# A minibinder against a DUF4440 domain-containing protein

The target was a DUF4440 domain-containing protein from Burkholderiaceae.

Target sequence: MLKNASRHFSRAALFSALALSTASAFAGSSQADFRPRLDKIETSWKAQDADAVASVYSKDAIVTGQDSPDAAKGRAAVSAKVKELMAGARSTKISIYDTQVLSDRSALTWVTWDVEPKDSQEKPFSTKSLFVWKKVGNEWLIVADMYALGPMSAK

Starting binder: MGKYSEEYEGVFPVNNYAELFRRIFESAAKVDPIPNSELRVSANPDGTLRVVTRVSADSREEARETLRKAKSEILMIVDTVKILMEEDER

Predicted structure:
Amino acid sequence: MLKNASRHFSRAALFSALALSTASAFAGSSQADFRPRLDKIETSWKAQDADAVASVYSKDAIVTGQDSPDAAKGRAAVSAKVKELMAGARSTKISIYDTQVLSDRSALTWVTWDVEPKDSQEKPFSTKSLFVWKKVGNEWLIVADMYALGPMSAK
Amino acid sequence: MGKYSEEYEGVFPVNNYAELFRRIFESAAKVDPIPNSELRVSANPDGTLRVVTRVSADSREEARETLRKAKSEILMIVDTVKILMEEDER
């Protein structure tokens, strides 16, 4: 008699599990795919190597700022922009806040950059980005970086 | 709820990507909500995306500036993602 209660509970759990399994199918593995690329940005930034940072961006990548009138288009322009930013920034730490898988070769990540300035009298600050990723061969590359000042509002 | 409100409505021809854009804007509202604002996004069957944002503030200048920032973000996302999706179709 009481053993049949687990069967009824299983039907309710199955309905709920259908929604949860859809979410679980994408969230975990998608973050693991991007973390090594973001690690390379962090390591290359600490080394002050703008070309190495830009190598995580695709050949035709677009970097736009919310309050910037001009985009950086192409890997060379991204490297030049990164070099300008490196002049005042010793290092950065990039945290993923959300990942959306679009296909087996495309995804979005919402990230925060926590920046350590070179000038010890300046306070650390945050910026945020929406990254668009494409998988080219076996590598995930940033094809668009849409950034703004400040941290993400939600945690 | 502030005394002053401002509203922006955009309708964008995004073809097959209207539902994708809706997911992007819903995620943005979840991870980076703008205080004292409301965002509504509709992915229409005709391939258009309707985006409505309404902000409120205690001064007209604050409401206008908050709306300007929200509109700037919407336009940046739509324009950038459209370019990338169109490049993929080539």

All structures and binding outcomes here were computed by a predictive model, not measured.

## Helix 2 and the target's Q66 loop

The first mutant, R68N in binder helix 2, had a negative predicted effect. The arginine had formed a salt bridge with target D67, whereas the shorter, neutral asparagine found no lasting partner, and the binder shifted. The starting design remained the current lead.

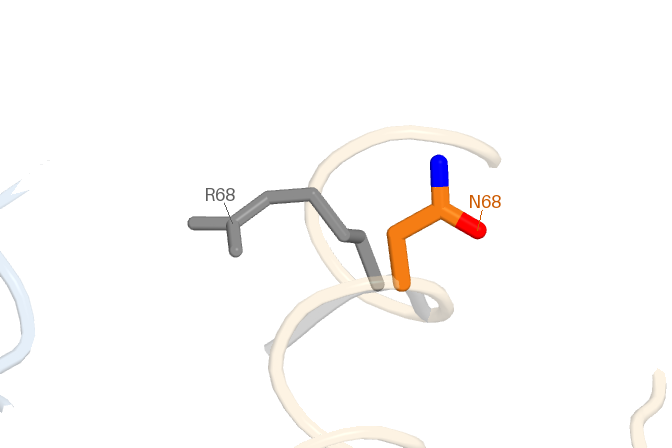
R68N, with the old binder overlaid on the new pose, the old side chain gray and the new orange; target residues, otherwise blue, are too distant to appear. These views use one predicted model apiece and draw its polar contacts as dashes; the discussion ignores those that don't recur across predictions.

E73Y, further along helix 2, made the binder far more likely to bind, by the model. The glutamate had only grazed target Q66, but tyrosine lay against target Q66, W110 and A148, and binder S72 gained hydrogen bonds to target Q66 and D67. The ring probably covered surface that a charged side chain suited poorly. This became the current lead.

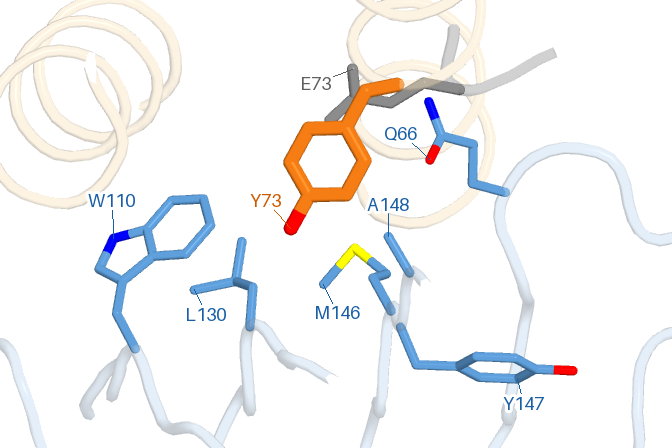
E73Y with target Q66, W110, M146 and A148.

For E87Y, near the end of that helix, the predicted effect was strongly negative. Tyrosine reached target V143 where glutamate had no stable contact, but binder V81 and L84 lost target M146 and A144, respectively. Accommodating the ring may have disturbed the neighboring packing.

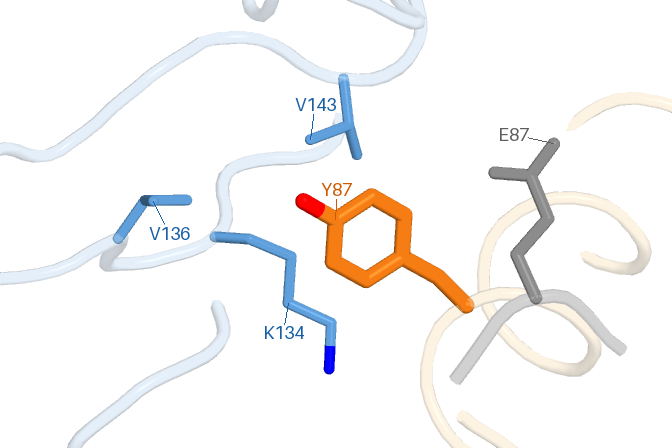
E87Y with target K134, V136 and V143, the old binder overlaid on the new pose.

Combining N16D, Y17L, Y73R and M85L made binding much less likely in the model. Arginine merely brushed target Q66, giving up the tyrosine's packing, while positions 17 and 85 lost target F15 and the binder moved. Position 16 stayed unengaged. Losing Y73 was a plausible cause, though not an isolated one.

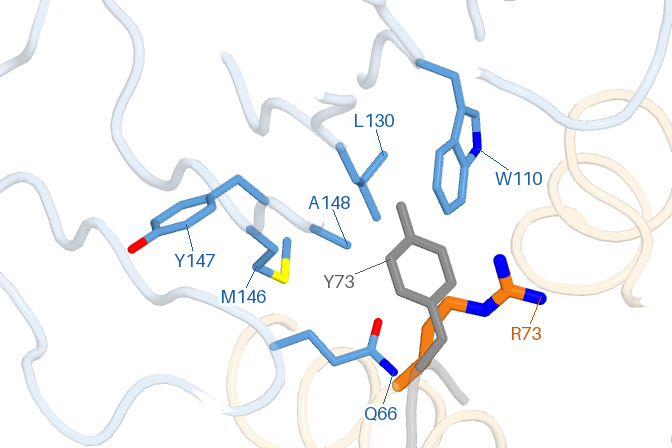
Y73R with target Q66, W110 and A148.

M76Q, in the middle of helix 2, had a large negative predicted effect. Methionine had stretched across target T64, G65, Q66 and M146. The more polar glutamine kept only Q66 and M146, and binder Y73 lost target Q66 and A148, suggesting that methionine helped seat the helix in this design.

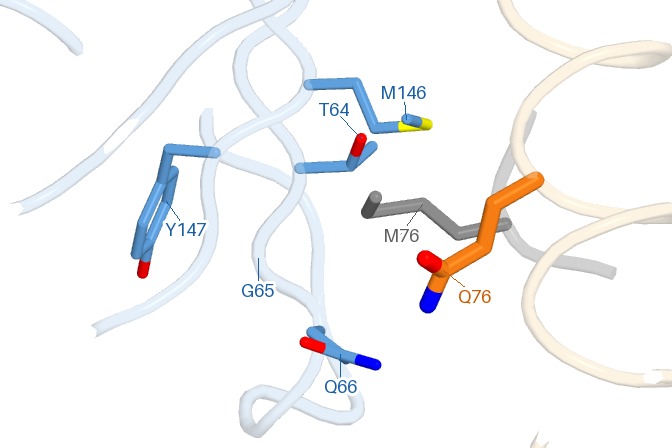
M76Q with target T64, G65, Q66 and M146.

## Both helices over the target's sheet

The mutant carrying E19S, I24V, K69D and I77V was far less likely to bind, by the model. Binder D69 gained a hydrogen bond to target Q66 but put a negative charge beside target D67, which lost its salt bridge to binder R68 as the pose changed. Binder V24 retained target L108, V77 traded target M146 for W110, and S19 stayed free. Repulsion may have contributed.

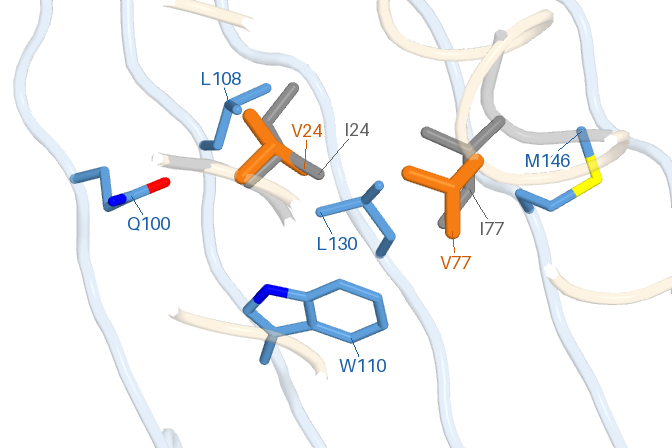
I24V and I77V with target L108, W110 and M146.

With I24F alone, in helix 1, the predicted effect was strongly negative. Isoleucine had rested on target L108, and the mutant could not be placed reliably. The ring may have been too bulky, but there were no trustworthy contacts to confirm that.

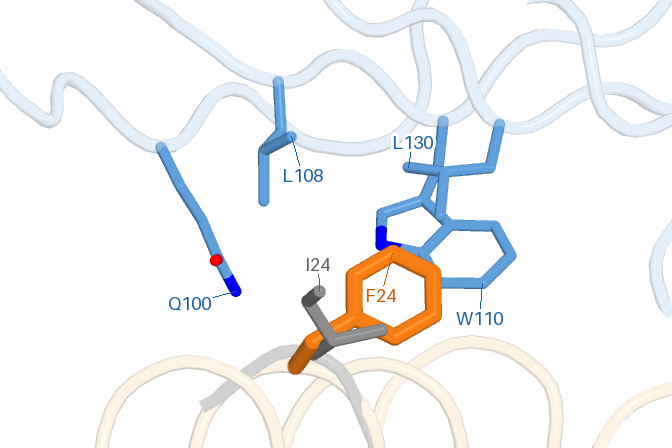
I24F overlaid on the earlier pose, with target Q100, L108, W110 and L130.

N16H, L20I, R68K and Y73E together also had a large negative predicted effect. Lysine did not keep the bridge to target D67, glutamate abandoned the tyrosine's contacts, and the binder shifted. Binder I20 held target L102 but lost F15, and H16 found no partner. The result was consistent with the earlier single swaps at 68 and 73.

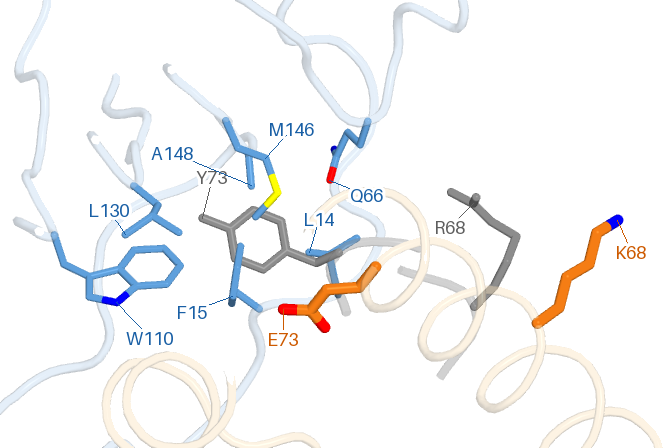
Y73E and R68K with target Q66, W110 and A148.

The model made binding far less likely for S27G, V31I, L84Q and M85I, and found no dependable arrangement. Previously, binder S27 had hydrogen-bonded to target D98, Q100 and W110. Binder V31 had touched target Y97, W110 and M152, binder L84 target V132 and A144, and binder M85 target F15. Glycine removed a hydroxyl and could have loosened helix 1, but no single swap could be blamed.

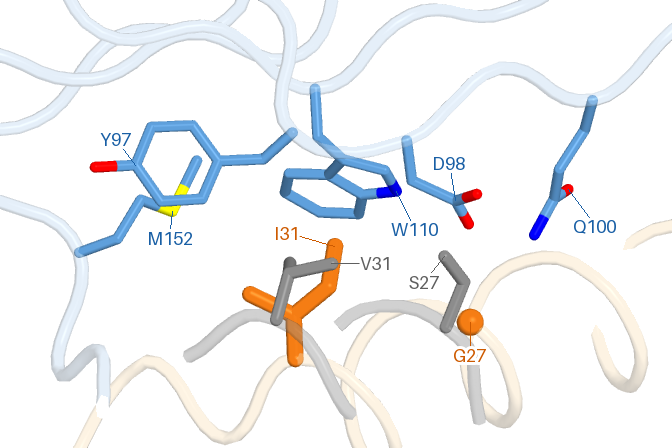
V31I and S27G overlaid on the earlier pose, with target Y97, D98, Q100, W110 and M152.

I24A, K30R, M76Q and I83V together had a positive predicted effect. Binder R30 formed a salt bridge with target D98 that lysine had not, and V83 settled on target V132 and A144, where isoleucine had only skimmed target I62. Binder Q76 hydrogen-bonded to the target G65 backbone while keeping M146, and A24 drew away from target L108.

The binder shifted, losing its R68 bridge, so that bridge was evidently dispensable here. The new seating might also explain why M76Q was tolerated after faring badly alone. All four swaps passed into the current lead, their separate contributions unknown.

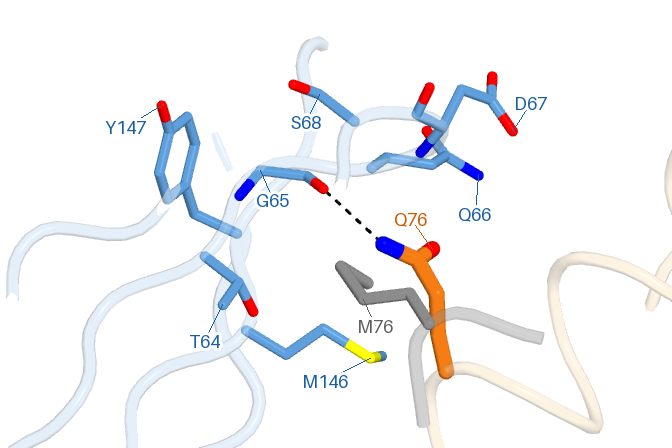
M76Q with target T64, G65, Q66 and M146.

## The far end of helix 2

L84Q left the binder much less likely to bind, by the model. Glutamine touched target S106 and V132 just as leucine had, although binder V83 slipped from target V132 toward V143. The contacts explained little of so large an effect; placing an amide against nonpolar surface may have been costly.

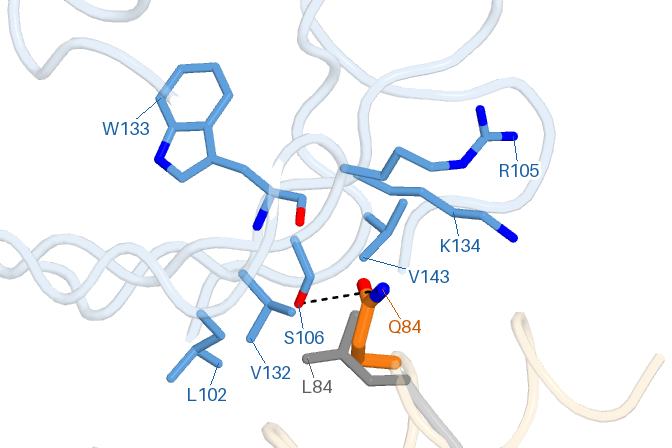
L84Q with target S106, V132 and V143.

One turn earlier, T80S had a negative predicted effect. Threonine had sat against target M146, whereas serine made only glancing contact there, and binder Y73 lost target W110. The missing methyl group probably had filled a small gap.

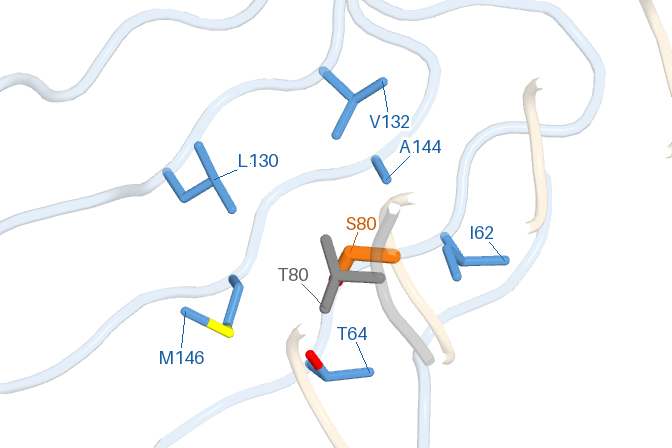
T80S with target I62, T64, V132, A144 and M146.

## Contacts along the target's loops and strands

For R30K, V31A, V83L and E87K, the predicted effect was strongly negative. Binder K30 preserved the bridge to target D98, but A31 lost target M152 and the backbone hydrogen bonds to target S153 and A154. Binder L83 moved from target V132 and A144 to I62, and charge reversal at 87 broke the current lead's salt bridge to target K134. Any of these losses could have mattered.

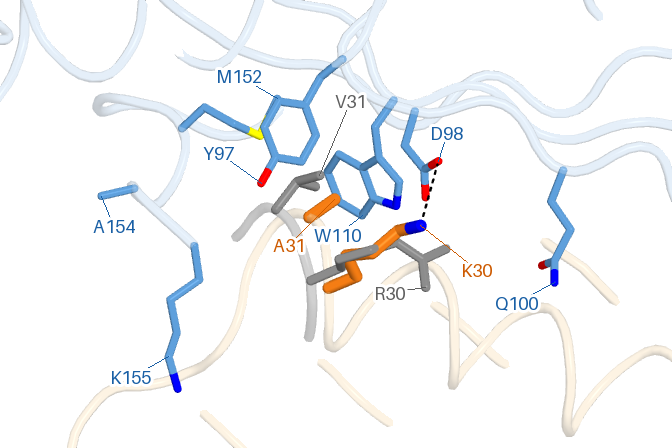
V31A and R30K with target Y97, D98, W110 and M152.

A mutant with L20I, R23G, D32W and V81S came out far less likely to bind in the model. In the loop after helix 1, tryptophan forfeited the aspartate's salt bridge to target K128 and hydrogen bonds to target S153. Binder G23 lost the arginine's hydrogen bond to the target V101 backbone, and position 81 remained marginal. Wider packing by binder I20, on target Q100, L102 and L108, apparently did not compensate.

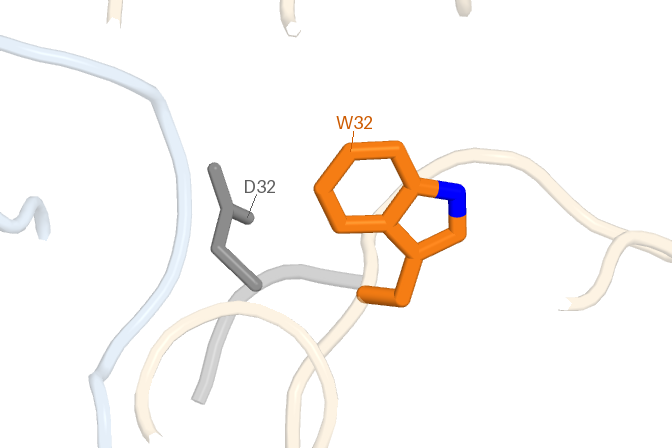
D32W, the old binder overlaid on the new pose, with no target residue near enough to draw.

Q76R was essentially neutral in its predicted effect and was not carried forward. Arginine replaced the hydrogen bond to target G65 with bonds to the backbone of target T64 and Y147, and lay against target Q66 and M146. In this pose, either long hydrogen-bond donor seemed to serve.

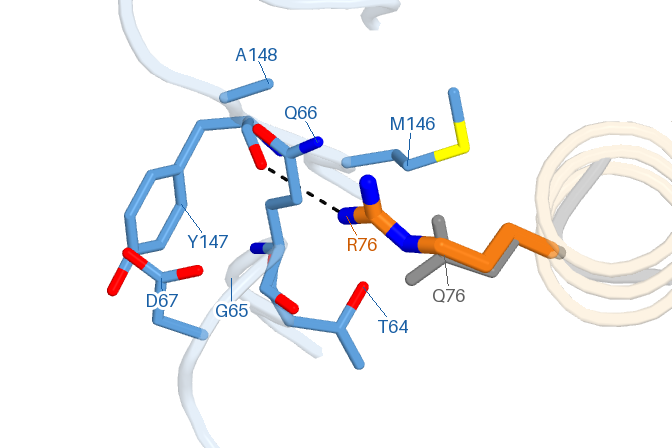
Q76R with target T64, G65, Q66, M146 and Y147.

D32V made binding much less likely, by the model. Valine still touched target K128, but could supply neither the salt bridge nor the hydrogen bonds to target S153. Binder V31 and P33 also lost backbone bonds to target A154 and S153, suggesting that aspartate held the two loops together.

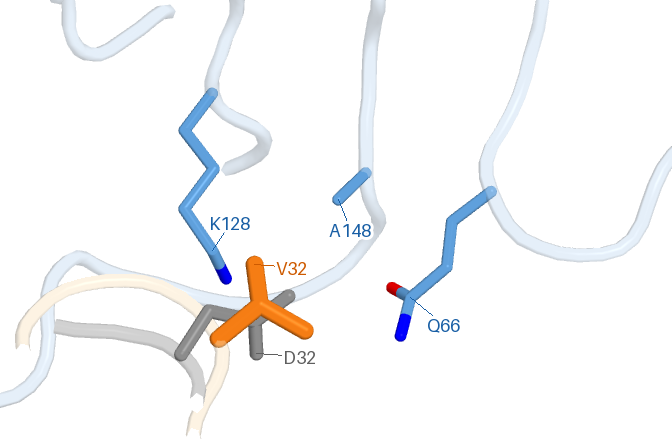
D32V with target Q66, K128 and A148, the old binder overlaid on the new pose.

## The whole interface

The best design carried I24A, K30R, E73Y, M76Q and I83V, and by the model was far more likely to bind than the start.

Final binder: MGKYSEEYEGVFPVNNYAELFRRAFESAARVDPIPNSELRVSANPDGTLRVVTRVSADSREEARETLRKAKSYILQIVDTVKVLMEEDER

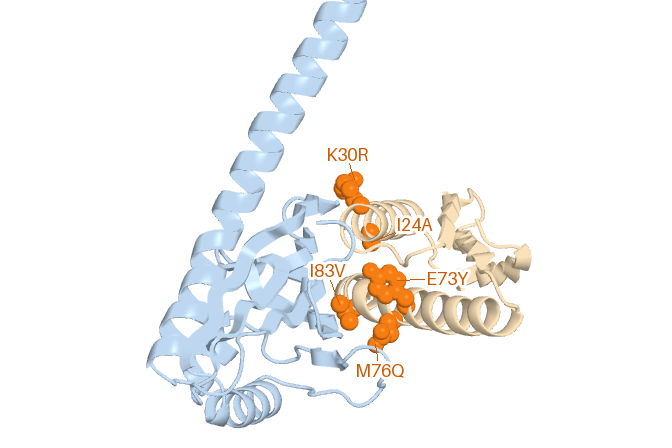
The final complex, with the target pale blue, the binder pale orange and side chains that differ from the start as orange spheres.

The predictions favored nonpolar packing over the target's sheet, with polar anchors around it. The clearest preferences were tyrosine at binder 73, against target W110, and aspartate at binder 32, engaging target K128 and S153. Threonine at 80 over target M146 and leucine at 84 over target V132 were also preferred. Position 76 suited a long side chain on target M146: methionine in the earlier pose, glutamine or arginine in the later one.

Less directly, the predictions supported binder S27 and a positive residue at 30 near target D98, valines at 31 and 83, and glutamate at 87 facing target K134. They disfavored aromatic bulk at 24 or 87, glutamine at 84, serine at 80, hydrophobic replacements for binder D32, and possibly a negative charge beside target D67.